Client: The target is a Bacillota ferrous iron transporter FeoA-like domain-containing protein: MVKCLDQVTIGKKGTIEAIQTDHVTKERLESLGLIKGVEIEVVRKSPLGSPKIFRCLNTLVALRNDISRQIQVEVANE

The starting antibody Fv is: VH: EVQLVESGGGLVQPGGSLRLSCAASGFTLSTQAISWVRQAPGKGLEWVASIRLGEGTTDYADSVKGRFTISADTSKNTAYLQMNSLRAEDTAVYYCAREFPVHQAFDLWGQGTLVTVSS VL: DIQMTQSPSSLSASVGDRVTITCRASQDIVNLLAWYQQKPGKAPKLLIYSASTLQSGVPSRFSGSGSGTDFTLTISSLQPEDFATYYCQQSLSNPYTFGQGTKVEIK

Consultant: The structures and outcomes here come from a prediction model rather than measurement, and may not reflect real binding.

Client: With chains numbered sequentially, H: marking heavy, L: light and no prefix the target, is H:Val102Trp/L:Gln55Glu predicted to bind better than the start, worse, or the same?

Consultant: Worse. The model cannot place this variant reliably, so its contacts are unknown. Originally, H:Val102 in CDR-H3 nestles against Arg28, Leu29 and Leu63, and L:Gln55 hydrogen-bonds to Arg28. Glutamate could in principle pair with that arginine, so I suspect tryptophan's bulk.

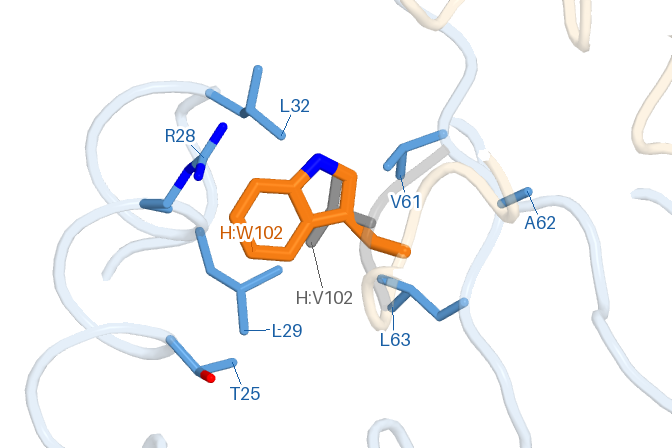
H:Val102Trp near Arg28, Leu29 and Leu63, with the old side chain gray, the new one orange and target residues blue. These views use one predicted model apiece and draw its polar contacts as dashes; the text goes by what most predictions agree on, which may be fewer bonds.

Client: Is H:Gln104Leu/L:Asn31Met expected to bind less well than the start?

Consultant: No, far better. H:Gln104 touches Pro51 and hydrogen-bonds to Ala62's backbone; leucine gives up that bond but lies against Pro51, Ala62 and Arg64. In CDR-L1, L:Asn31 only grazes Leu60, whereas methionine covers Leu60, Val61 and Ala62. H:Glu99 also gains a salt bridge with Arg64. Both swaps plausibly help bury a largely nonpolar surface, and together they become the baseline.

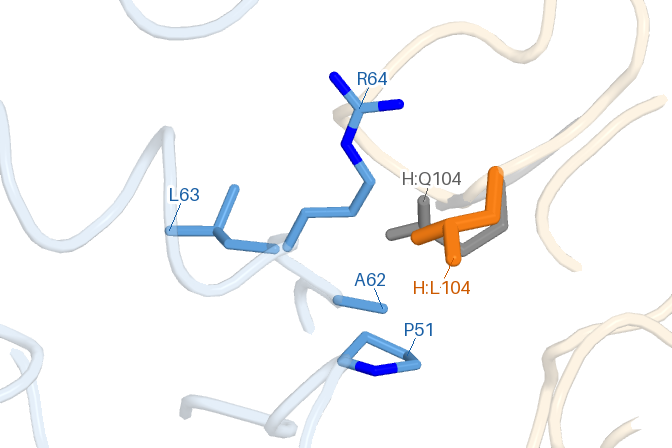
H:Gln104Leu beside Pro51, Ala62 and Arg64.

Client: Hypothetically, would H:Thr31Leu/H:Glu55Gly worsen or improve predicted binding?

Consultant: Worsen it. Position H:31 stays peripheral with either residue. H:Glu55, in CDR-H2, hydrogen-bonds to Ser50 and Asn65's backbone. Glycine removes a negative charge near Asp66, but also those bonds, and H:Arg52 slips off Arg64. The bonds may be worth more than the repulsion costs.

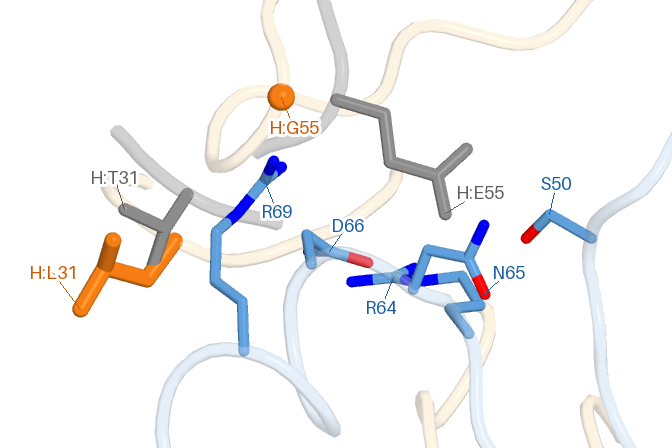
H:Glu55Gly and H:Thr31Leu near Ser50, Arg64, Asn65 and Asp66.

Client: Up, down, or flat: predicted binding after H:Pro101Gly/L:Tyr49Thr?

Consultant: Up. Glycine loses proline's contacts with the Arg64 and Ile67 side chains but keeps the backbone hydrogen bond to Arg64. Framework residue L:Tyr49 only brushes Arg28, and threonine makes no lasting contact. Meanwhile H:Phe100 reaches Thr25, H:His103 reaches the target's Leu32, and H:Glu55 meets Arg64. A more flexible CDR-H3 may settle better, though either swap could be responsible. Both join the baseline.

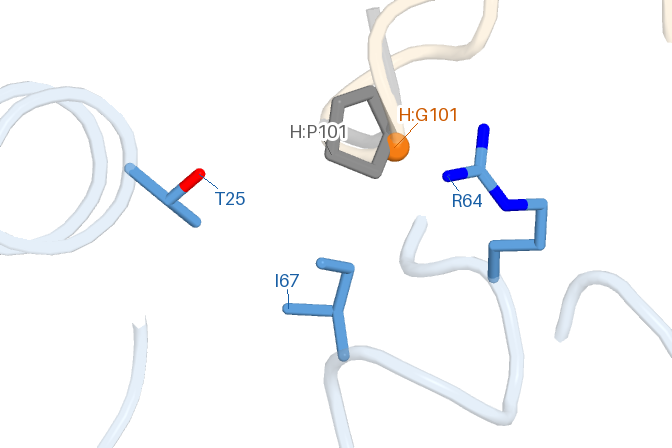
H:Pro101Gly beside Thr25, Arg64 and Ile67.

Client: Is H:Phe100Tyr/H:Val102Thr predicted to be better than this baseline, worse, or the same?

Consultant: Far worse. H:Phe100 rests on a helix at Val24, Thr25 and Arg28; tyrosine hydrogen-bonds to Thr25 but leaves Val24. Threonine at H:102 keeps Leu63 and picks up the target's Leu32, yet loses Arg28 and Leu29. Each swap adds a hydroxyl where nonpolar contact seems preferable, so we keep the baseline.

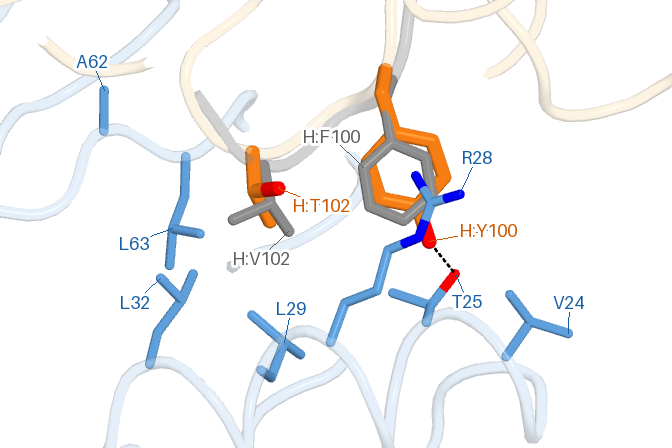
H:Val102Thr and H:Phe100Tyr near Val24, Thr25, Arg28, Leu29 and Leu63.

Client: Does L:Asp28Thr/L:Leu32Pro bind less well in the model?

Consultant: Yes, much less well. L:Asp28 forms a salt bridge with Arg44, and L:Leu32 sits against Ile53 and Ala62. Neither replacement holds onto the target, and L:Ser93 loses Pro47. CDR-L1 thus gives up both a charge pair and a hydrophobic contact, and proline may also distort the loop.

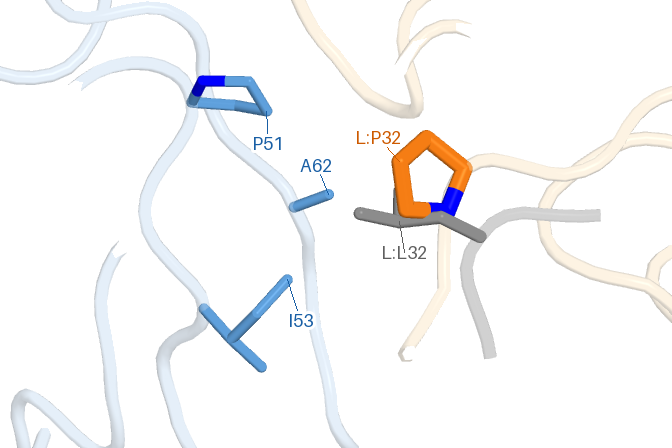
L:Leu32Pro near Pro51, Ile53 and Ala62.

Client: Would H:Asp59Gly/L:Leu92Ala make the computed binding worse or better?

Consultant: Far worse. H:Asp59 only skims Leu48, and glycine loses even that. In CDR-L3, L:Leu92 leans on Ser46, which alanine hardly reaches. Contacts with Val24, Ala62 and Pro47 disappear elsewhere too. The leucine may brace the wider interface, although glycine could also loosen the heavy chain.

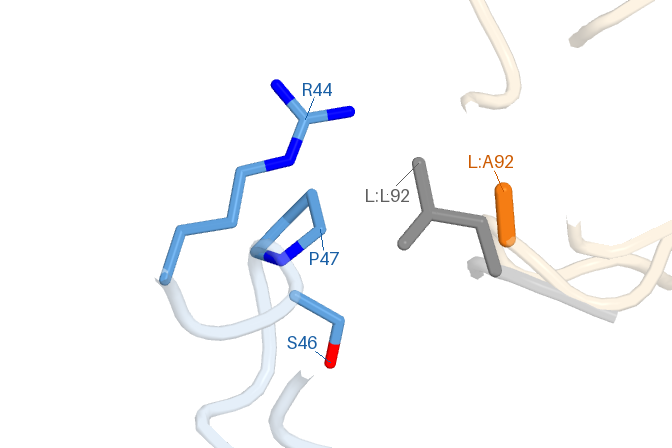
L:Leu92Ala near Arg44, Ser46 and Pro47.

Client: Where does predicted binding go after H:Arg52Asn/H:Glu55Gly: up, down, or flat?

Consultant: Down. H:Arg52 hydrogen-bonds to Ser50's backbone and lies against Arg64 despite their like charges. Asparagine bonds to Asp66 instead, while glycine again forfeits H:Glu55's bonds to Ser50 and Asn65. Relieving both repulsions apparently fails to repay the lost grip on these target loops.

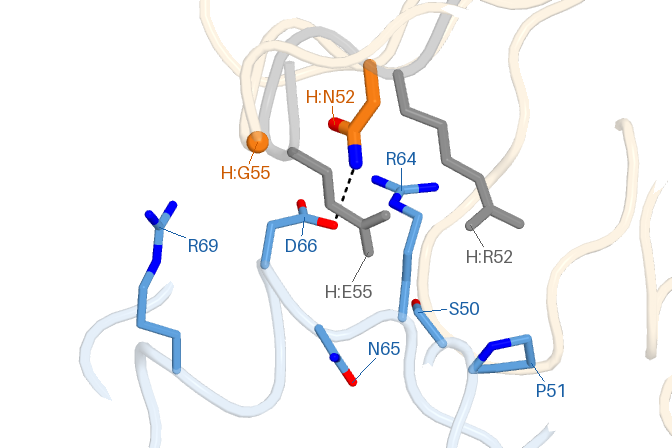
H:Glu55Gly and H:Arg52Asn near Ser50, Arg64, Asn65 and Asp66.

Client: Is H:Gln32Tyr/H:Gly101Glu expected to be better than the baseline, worse, or the same?

Consultant: Far worse. Position H:32 remains marginal, near Asp22 and Arg64. Glutamate at H:101 gains a salt bridge with Arg28, a hydrogen bond to Thr25 and contact with Ile67. However, the backbone bond from H:101 to Arg64 goes, as does H:Glu99's, and H:Phe100 leaves Val24. The new side chain may win its contacts by displacing the loop.

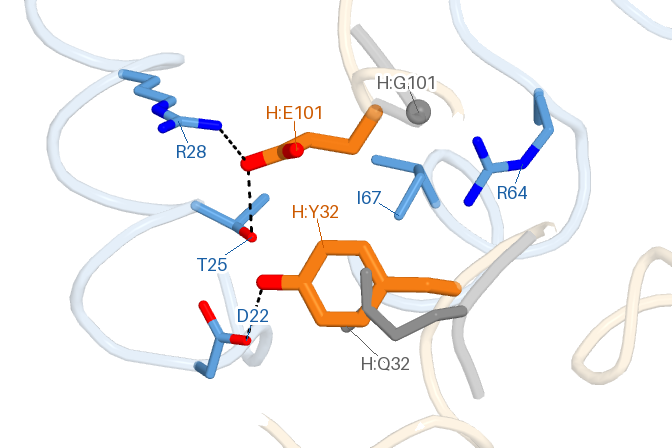
H:Gly101Glu and H:Gln32Tyr near Asp22, Thr25, Arg28 and Arg64.

Client: Is H:Phe100Tyr/L:Leu32Tyr predicted to bind less well than the baseline?

Consultant: Yes, far less well. No trustworthy binding arrangement emerges, so I can only reason from the old contacts. H:Phe100 covers the helix around Val24, and L:Leu32 fits against Ile53 and Ala62. Either site might resent a larger, more polar group. Tyrosine at H:100 has now featured in two large setbacks, though never alone.

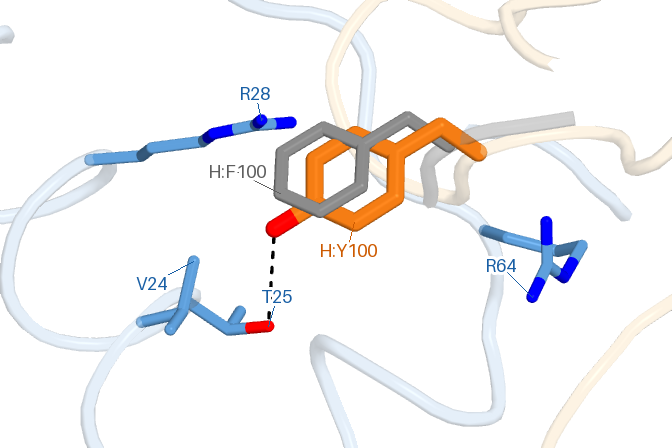
H:Phe100Tyr near Val24, Thr25 and Arg28.

Client: Hypothetically, would H:Gly54Glu/H:Leu104Tyr hurt or help in the model?

Consultant: Hurt, badly. H:Gly54 sits at the fringe by Asp66 and Arg69; glutamate adds a negative charge near Asp66, and neighbouring H:Glu55 loses its bonds to Ser50 and Asn65. Tyrosine at H:104 keeps Pro51 and Leu63 and bonds to Arg64's backbone, but abandons Ala62. Repulsion and crowding are both plausible causes.

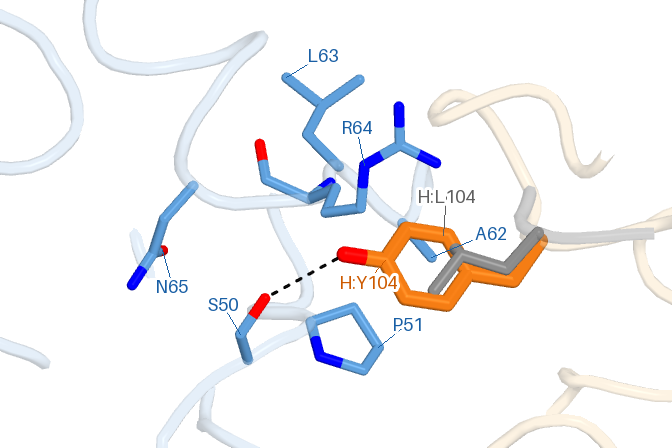
H:Leu104Tyr among Pro51, Ala62, Leu63 and Arg64.

Client: Up, down, or flat: expected binding after H:Phe100Lys/H:Gly101Arg?

Consultant: Sharply down. Lysine replaces the ring's helix contacts with a positive charge near Arg28. Arginine at H:101 keeps the backbone bond, pairs with Asp22 and bonds to Thr25, but brings another positive charge close to Arg64. H:Glu99 loses both its salt bridge and its backbone bond to Arg64. Cations seem poorly suited to a site flanked by arginines.

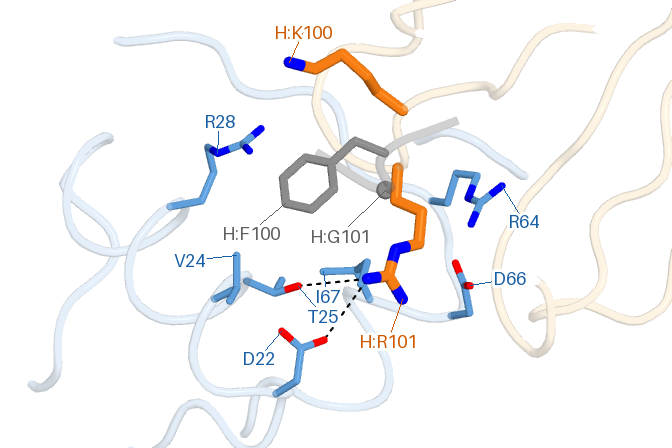
H:Gly101Arg and H:Phe100Lys near Asp22, Thr25, Arg28 and Arg64.

Client: Is H:Thr31Asn/H:Leu104Pro better, worse, or the same by prediction?

Consultant: About the same, so the baseline stays. Asparagine at H:31 is as peripheral as threonine. Proline at H:104 drops Leu63 but retains Pro51 and Ala62. H:His103 loses some contact with Ala62, while CDR-H2 gains hydrogen bonds to Ser50 and Asp66's backbone, perhaps compensating. A compact nonpolar ring appears tolerable here.

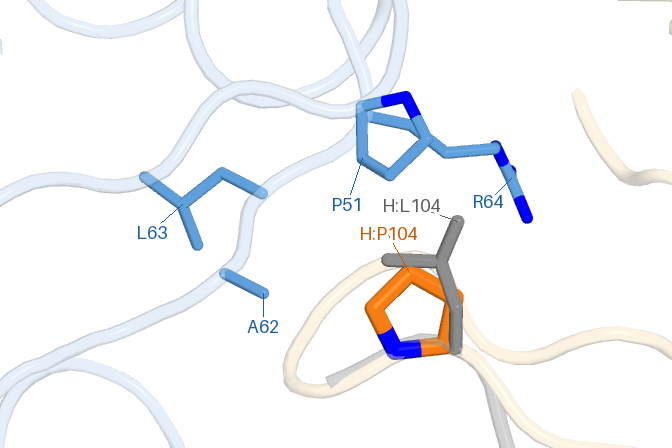
H:Leu104Pro beside Pro51, Ala62 and Leu63.

Client: Does the model have H:Val102Ile/L:Leu92Lys binding less well?

Consultant: Yes, by a wide margin. Isoleucine keeps Leu29 and Leu63 but loses Arg28, and the adjacent H:His103 eases away from the target's Leu32 and Ala62. Lysine at L:92 only brushes Ser46, where leucine sits firmly. One extra carbon may overfill the H:102 site, but the lysine could account for much of the loss.

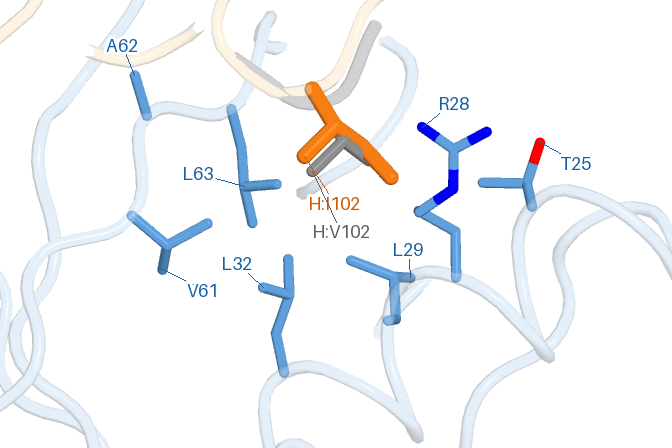
H:Val102Ile near Arg28, Leu29, Leu32 and Leu63.

Client: Would H:Leu104Ile/L:Val30Ser be expected to weaken or strengthen binding?

Consultant: Weaken it. Isoleucine keeps Pro51 but trades Ala62 and Leu63 for Arg64. L:Val30 lies against Arg44 and Ile53, which the smaller, polar serine scarcely touches. New hydrogen bonds from H:His103 to Ala62 and L:Asp28 to Arg44 apparently cannot make up for the thinner nonpolar contact.

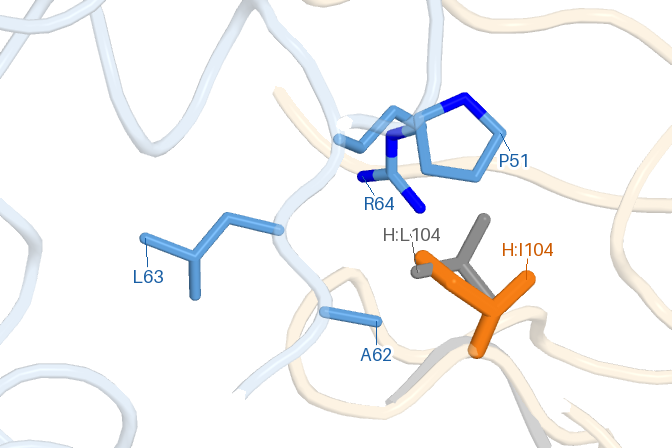
H:Leu104Ile near Pro51, Ala62, Leu63 and Arg64.

Client: Is predicted binding up, down, or flat after H:Gly101Thr/H:Val102Ile?

Consultant: Far down. Threonine bonds to Thr25 and touches Ile67, but loses glycine's backbone bond to Arg64. Isoleucine keeps all of valine's partners, so its own contacts don't explain the drop. H:Phe100 loses Thr25, and H:His103 again loses close contact with Leu32 and Ala62, despite a new bond to Ala62's backbone. Added bulk may be shifting the loop.

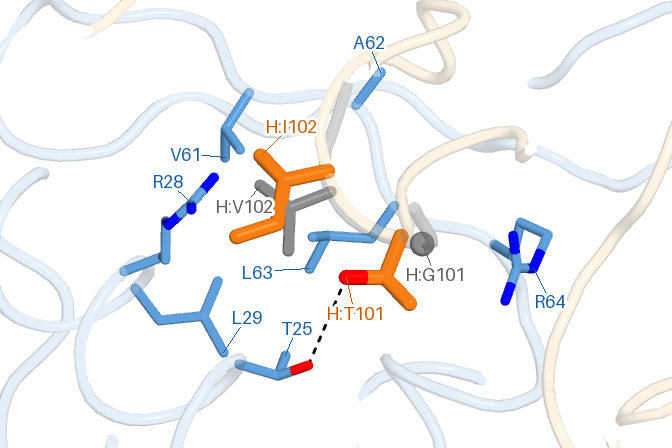
H:Val102Ile and H:Gly101Thr near Thr25, Arg28, Leu29, Leu63 and Arg64.

Client: Which design comes out best overall?

Consultant: The baseline from the fourth step, carrying H:Pro101Gly/H:Gln104Leu/L:Asn31Met/L:Tyr49Thr. It is predicted to bind far better than the start, with a confidently modelled interface.

Its sequence is: VH: EVQLVESGGGLVQPGGSLRLSCAASGFTLSTQAISWVRQAPGKGLEWVASIRLGEGTTDYADSVKGRFTISADTSKNTAYLQMNSLRAEDTAVYYCAREFGVHLAFDLWGQGTLVTVSS VL: DIQMTQSPSSLSASVGDRVTITCRASQDIVMLLAWYQQKPGKAPKLLITSASTLQSGVPSRFSGSGSGTDFTLTISSLQPEDFATYYCQQSLSNPYTFGQGTKVEIK

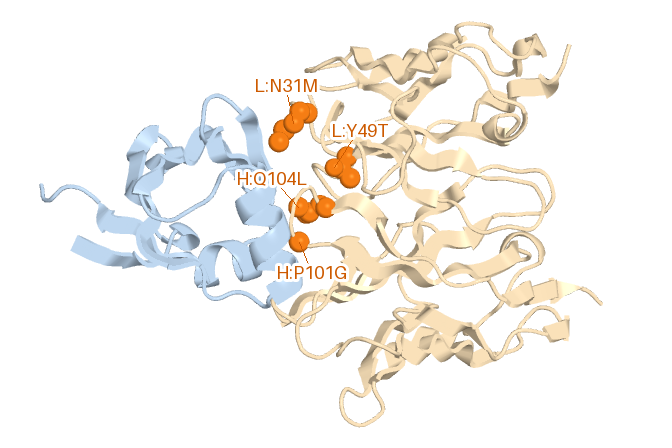
The final complex, with the target pale blue, the binder pale orange and side chains that differ from the start as orange spheres.

Client: What does this target want from a binder?

Consultant: Every step pairs two swaps, so individual preferences are inferences. The predictions favor a closely fitted, mostly nonpolar CDR-H3: phenylalanine at H:100 on the Val24 to Arg28 helix, glycine at H:101, and valine at H:102 against Leu29 and Leu63. H:His103 bonds backbone to backbone with Ala62, while H:104 suits leucine, or possibly proline, against Pro51 and Ala62.

On the light chain, they favor hydrophobic L:Val30, L:Met31 and L:Leu32 over the strands bearing Ile53 and Leu60 to Ala62, plus L:Leu92 at Ser46. Polar anchors complete the interface: H:Glu99 with Arg64, L:Asp28 with Arg44, and H:Arg52 and H:Glu55 with Ser50.

The predictions discourage hydroxyls or positive charge at H:100, polar or charged side chains at H:101, anything larger or more polar than valine at H:102, and another acid near Asp66. Above all, avoid buying a new hydrogen bond or salt bridge at the expense of the loop's existing fit.